Sequence variants of a minibinder against a MafI family immunity protein

The target is a MafI family immunity protein from Actinomycetes.

Target sequence: MYWTEDRRRFQRLVEALSGRADAQAEAEIGAPLDPRLADSVVDVMAGEEQLGLDTLCVNVLDYRVRLTGEEYAAITDLAGRWDLDVRVIDGLKELVISDDASE

Starting sequence of the 92-residue minibinder: QRELSLEEALHRVKLGKRLLMVKLALMGTEEAEKFKKQLKEIDENSEELVNKLAKLAEKIKPLITDPSFDSEFISIFIAIDQAKERIKKEEA

The two are predicted to dock like this:
């Protein structure tokens, strides 16, 4: 399998998100998140980068995976590099963990 | 599953088409390749996307026996149904 820097970044993102599905969301869906994330890596490595990232975003949304700012930035950057529709990303903003206190 | 807007539902319909194409390619049978080609011919920007995918997905479902894909079919048909519902509301 041929690795690029962007594909390595995607793989690291999948690794970081694994095991982090909301338990209630996972029960509601009736299927575990982690195999779906692994399938996104297979898609990316097969040259389907847009599909792999797109499905990752849908699964993050549906499984209510909380994201760090770093993880959201990685998703946003890869979306730009792989020409993924920004509307897919907009719903993920609500899942980003905020560390800042209100001013 | 929460209620989707027309744009969200159409997006998931397109995603479902592409996921089916990848799954069919991995199966490697002549029948799977035939359906993959039919899916590829659907114009994703066409008003006919939803209806064409619905018809093909019904024919494809019995070919894909991998139980790990069952939840993806459920998601695909939910997206199709919601897209059809939204289109009806806009035509009314």

Nothing here rests on measurement; every structure and every effect on binding is predicted.

The binder bearing R12A is predicted to perform far worse than the starting design, which remains the parent sequence. R12, on helix 1 of the binder, forms a salt bridge with the target's D62. Alanine has neither the charge nor the reach to pair with that carboxylate, and the mutant cannot be placed on the target with confidence. Losing this pairing is the likely cause.

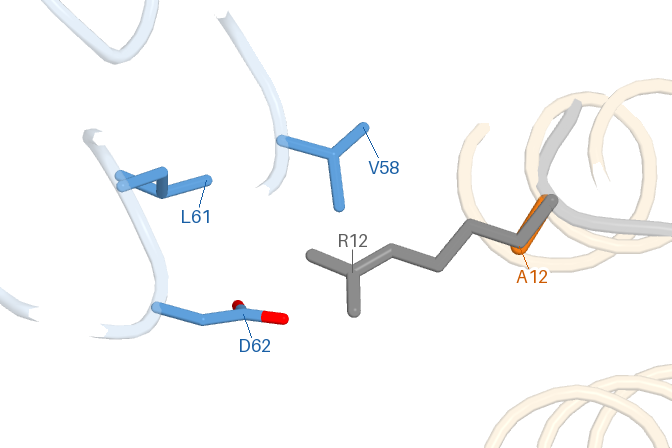
R12A is laid onto the earlier design's pose, with the old side chain in gray, the new one in orange, and target residues V58, L61 and D62 in blue. Dashes in these pictures mark polar contacts in a single prediction; the description keeps to bonds found in a majority of the models.

With L15F and E72Q, the binder's predicted hold on the target loosens sharply. In the parent sequence, L15 rests against the target's D54, T55 and V58, while E72 on helix 4 forms a salt bridge with the target's R36. The mutant has no reliable bound structure. Phenylalanine may be too bulky for the leucine's place, and glutamine removes a charge, but their effects cannot be separated.

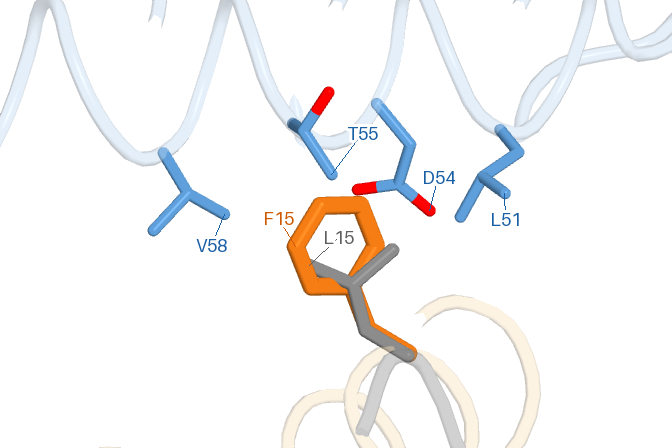
L15F is overlaid on the earlier design's pose beside target residues L51, D54, T55 and V58.

The next mutation is S71E, and the result is a far looser predicted binder than the parent sequence. S71, on helix 4, hydrogen-bonds to the target's R36. Glutamate might seem a natural partner for arginine, yet no convincing complex emerges. One reading is that this position suits a small side chain better than a long, charged one.

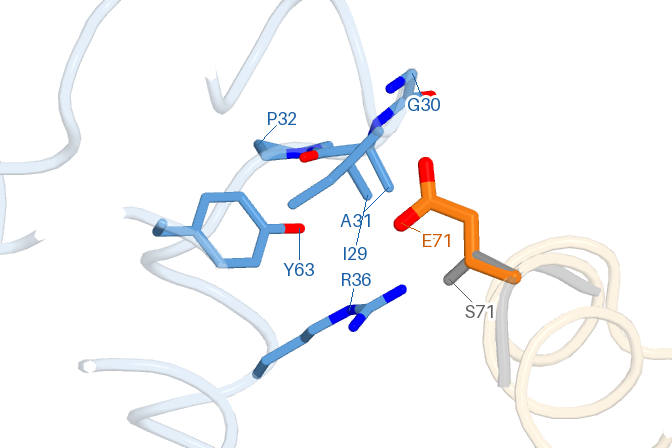
S71E is placed on the earlier design's pose with target residues I29, G30, A31, P32, R36 and Y63.

Introduced together into the parent sequence, Q1R and I78R greatly tighten predicted binding. Neither Q1, in the N-terminal loop, nor I78, on helix 4, has a lasting contact with the target. R1 now brushes the target's Q24 and E28, R78 brushes its I29 and D62, and the binder's L15 stops packing against target T55. Added positive charge may suit this acidic surface, although such light contacts hardly explain so large a gain, and neither mutation can take the credit alone. Both are carried forward.

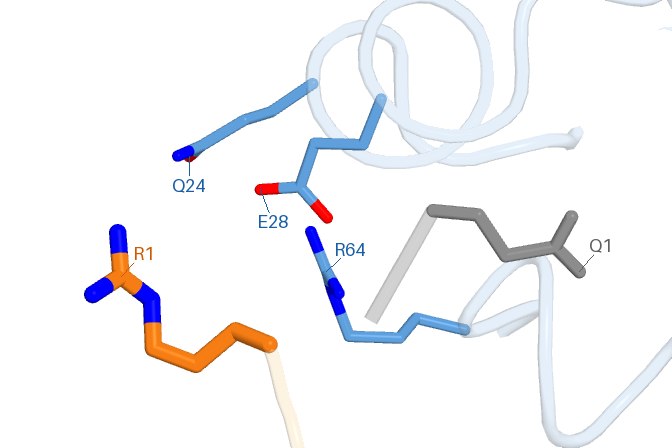
Q1R is shown near target residues Q24, E28 and R64, with the old binder laid onto the new pose.

For predicted binding, E72L is beneficial. E72 pairs with the target's R36 in the starting design, but in the current parent sequence it lies close to the like-charged target residue D39. Leucine makes no persistent contact of its own, so the gain probably comes from relieving repulsion. The binder's S71 also picks up a backbone hydrogen bond to target R36. E72L joins the parent sequence.

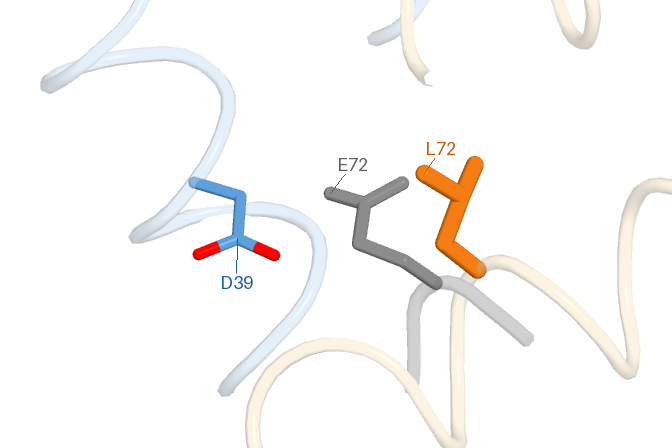
E72L is shown with target residue D39.

The mutant carrying L15S falls far short of the parent sequence in predicted binding. L15 on helix 1 lies against the target's D54 and V58. Serine is too short and polar to offer the same hydrophobic surface, and no dependable binding arrangement is found. Since this mutation comes alone, it is good evidence that the leucine's packing matters.

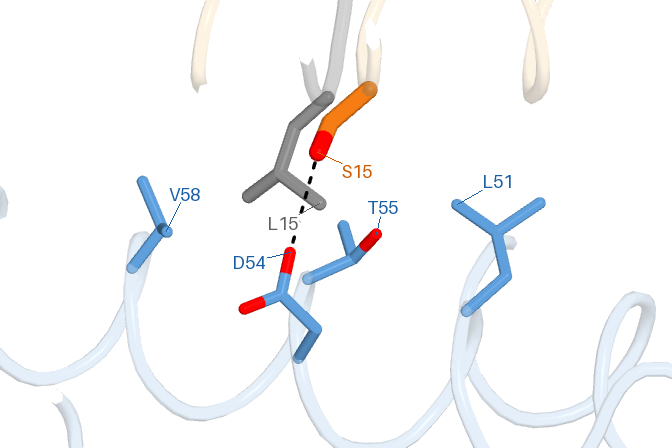
L15S is shown with target residues L51, D54, T55 and V58.

With E7Y and R12Q, the modelled grip on the target weakens greatly. Y7 lies against the target's R87 but lacks the salt bridge that E7 makes to it. Likewise, Q12 keeps the contact with target V58 but gives up the bridge to D62. The binder gains a salt bridge from R2 to target E94, and its H11 and L15 gain packing against target D54 and T55, respectively. These apparently fail to compensate, though the cost cannot be divided between the mutations.

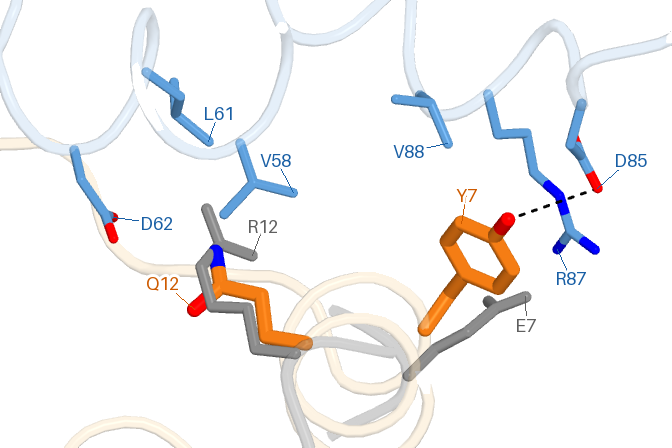
R12Q and E7Y appear with target residues V58, L61, D62, D85, R87 and V88.

The next mutant combines L49F and S71T, and it is predicted to bind more loosely than the parent sequence. Position 49, on helix 3, has no regular contact with the target before or after. At position 71, threonine trades serine's hydrogen bonding to target R36 for packing against the target's A31, P32 and P35. The binder's S75 also loses its hydrogen bond to R36, and its V22 loses contact with target E48. Disturbed bonding around R36 is a plausible cause, but L49F could also act through the binder's fold.

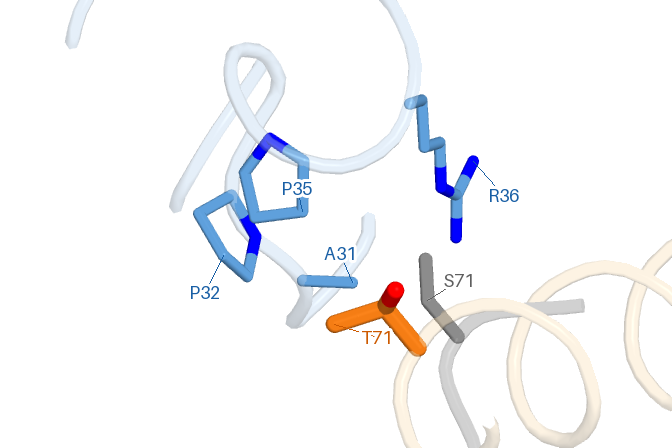
S71T is shown beside target residues A31, P32, P35 and R36.

Built into the parent sequence, E7D and L19F severely weaken predicted binding. The shorter D7 loses the salt bridge to target R87. On the same helix, L19 contacts the target's L51 and T55, whereas F19 lies against its D39, D43 and T55, putting a nonpolar ring beside carboxylates. The binder's I74 gains contact with target A31, but its V22 separates from target E48 and its S75 loses the hydrogen bond to target R36. Either mutation could be responsible.

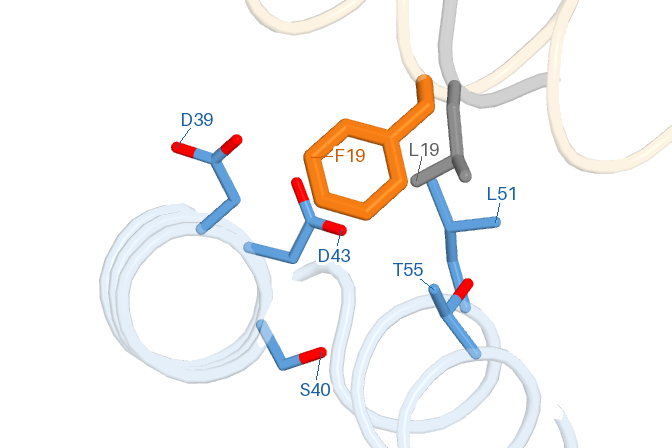
L19F is shown among target residues D39, S40, D43, L51 and T55.

For computed binding, the pair S68G and S71E is strongly detrimental. Position 68 on helix 4 has no stable target contact with either residue. E71 forms a salt bridge with target R36 in place of serine's hydrogen bonding, so the contacts alone do not explain the drop. Glycine may destabilize the helix, but S71E also fares badly alone in the starting design, which makes it the stronger suspect.

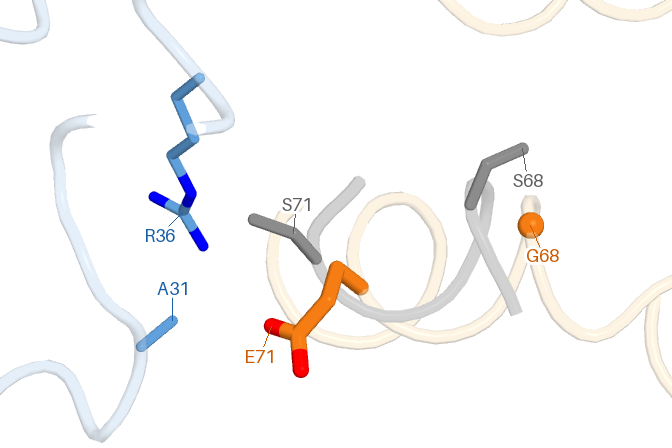
S71E and S68G appear with target residues A31 and R36.

The binder bearing E8S and L26Q is predicted to underperform the parent sequence by a wide margin. Both positions are on helix 1, where E8 has no consistent target contact and L26 only grazes the target's V42. Even so, the mutant cannot be positioned reliably. The contacts offer little explanation, although an effect on the binder's own stability is possible.

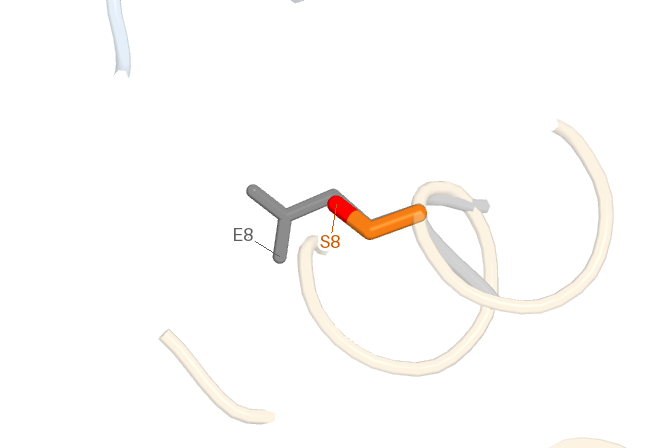
E8S is laid onto the earlier design's pose, with no target residue near enough to be drawn.

With R12V and S75E, the expected hold on the target becomes much looser. Valine cannot reproduce the salt bridge from R12 to target D62, and glutamate replaces a small helix 4 residue that hydrogen-bonds to target R36. No trustworthy complex is obtained. Polar contacts on both helices are altered at once, so either change could account for the result.

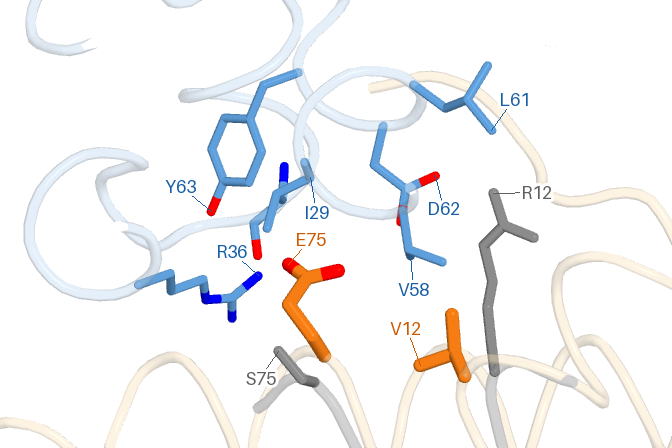
R12V and S75E are overlaid on the earlier design's pose with target residues I29, R36, V58, L61, D62 and Y63.

The mutation now under evaluation is L19Q, and it gives a tighter predicted binder than the parent sequence. Glutamine keeps leucine's packing against the target's L51 and T55, adds packing against its D43, and hydrogen-bonds to its R36 and D43. The amide seems to suit this charged neighborhood better than a purely nonpolar side chain. On helix 4, S71 and S75 switch from hydrogen bonding with target R36 to resting against it, and I74 gains contact with target A31. L19Q is carried forward.

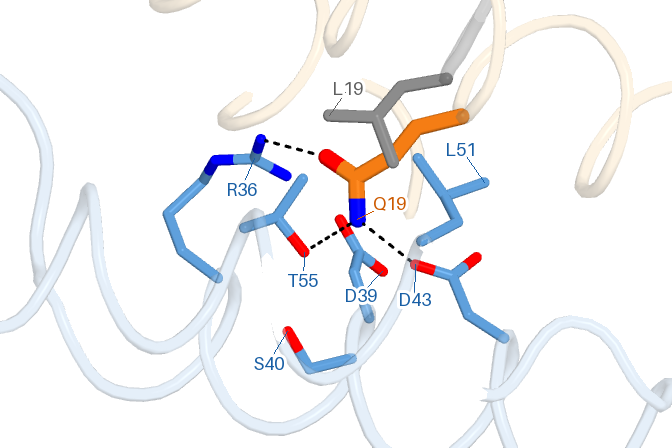
L19Q is shown among target residues R36, D39, S40, D43, L51 and T55.

Engineered into this parent sequence, R12H and R78I roughly preserve predicted binding. H12 still lies against target V58 and hydrogen-bonds to D62, perhaps standing in for the salt bridge. R78 packs against target I29, whereas I78 only skims the target's I29, A31 and R36. The binder's R2 gains packing against target L61, while its Q19 loses the hydrogen bond to R36, and its S71 and I74 lose their packing. Neither arginine appears indispensable in this combination, but the mutations are not kept.

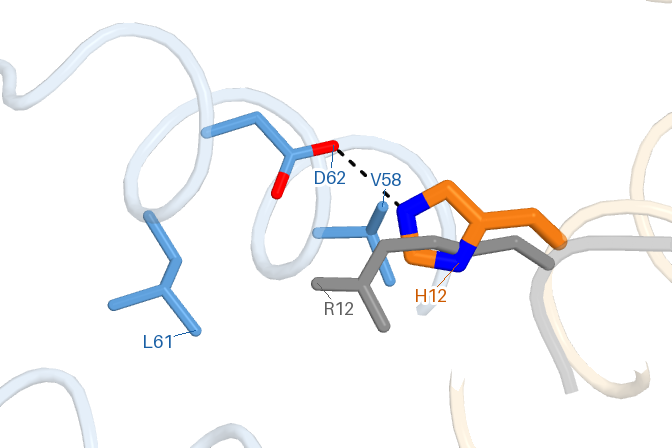
R12H is shown with target residues V58, L61 and D62.

For predicted binding, I74M is about neutral. Methionine rests against the target's loop residue A31 just as isoleucine does, suggesting that either hydrophobic shape will serve. Nearby, the binder's S71 exchanges packing against target R36 for a hydrogen bond to it, with no clear net benefit. The parent sequence keeps I74.

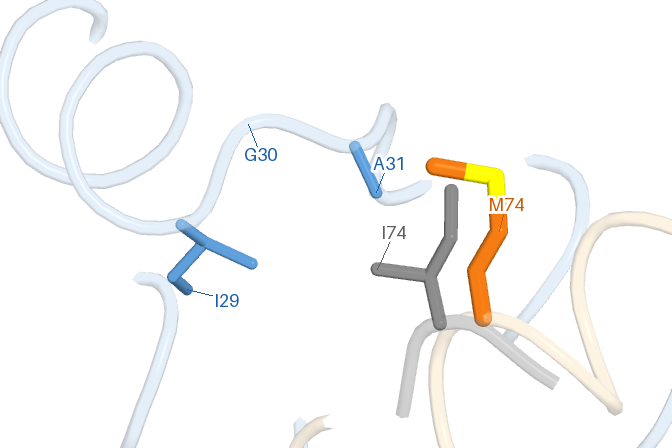
I74M is shown beside target residues I29, G30 and A31.

The binder bearing R2D is predicted to perform much like the parent sequence. R2, in the N-terminal loop, makes only glancing contact with target L61, and D2 has no settled partner. Tolerance of a full charge reversal suggests that this position contributes little. R2 is retained.

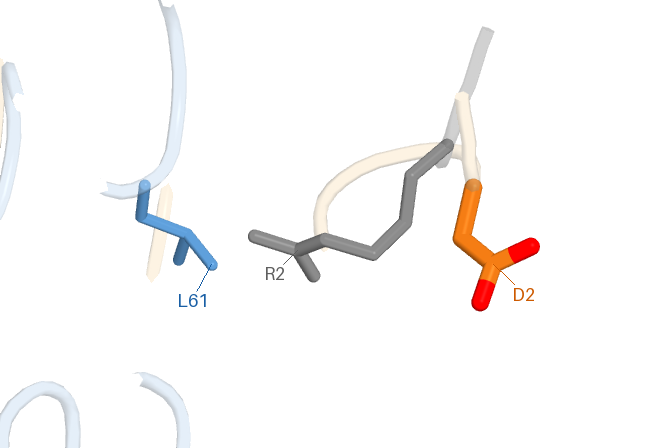
R2D is shown with target residue L61.

With E7D, the modelled hold on the target is essentially unchanged, and the mutation is not kept. In this parent sequence E7 only just reaches target R87, so shortening it probably sacrifices little. That casts some suspicion on L19F in the earlier pairing with E7D. It does not settle the matter, because in that background E7 still has a salt bridge to lose.

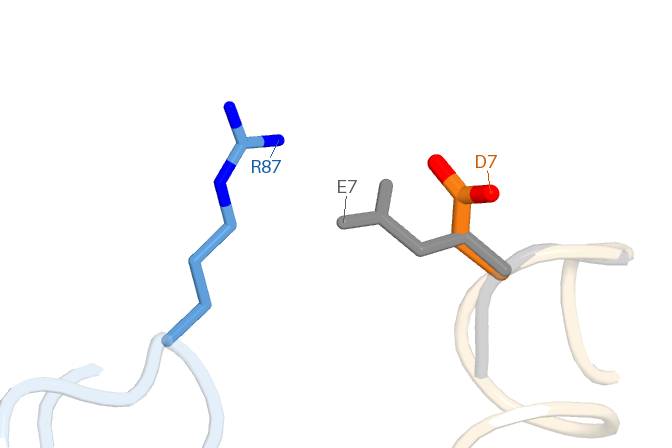
E7D is shown with target residue R87.

The best design overall carries Q1R, L19Q, E72L and I78R. It is predicted to bind far better than the starting design, and its interface is modelled with confidence.

Final sequence: RRELSLEEALHRVKLGKRQLMVKLALMGTEEAEKFKKQLKEIDENSEELVNKLAKLAEKIKPLITDPSFDSLFISIFRAIDQAKERIKKEEA

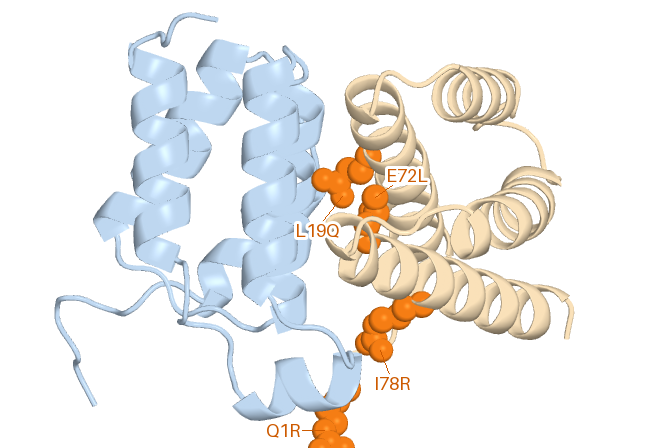
The whole final complex is shown with the target in pale blue, the binder in pale orange, and the side chains that differ from the start as orange spheres.

The predictions favor a binder whose helix 1 combines hydrophobic packing with polar partners for the target's acidic residues. Position 12 is best filled by a side chain that lies against target V58 and bonds to D62, as arginine does and histidine may. Position 15 favors leucine against the target's D54 and V58, and position 19 favors glutamine, which packs against the target's L51 and T55 while hydrogen-bonding to its R36 and D43. The binder's H11, R18 and K23 engage target D54, L51 and D39, respectively, although no mutant tests them.

On helix 4, the predictions favor serine at 71 and, less certainly, at 75, both beside target R36. They also favor an uncharged residue such as leucine at 72, and accept isoleucine or methionine at 74. Arginines at 1 and 78, which end up against the target's E28 and I29, help as a pair, though R78 may be dispensable. Positions 2 and 7 each tolerate aspartate in the final design.

The clearest things to avoid in the binder are alanine at 12, serine at 15, glutamate at 71 and a negative charge close to target D39. Phenylalanine at 15 or 19, glutamine or valine at 12, threonine at 71 and glutamate at 75 also look unfavorable, as does E8S with L26Q, but those predictions come only from double mutants.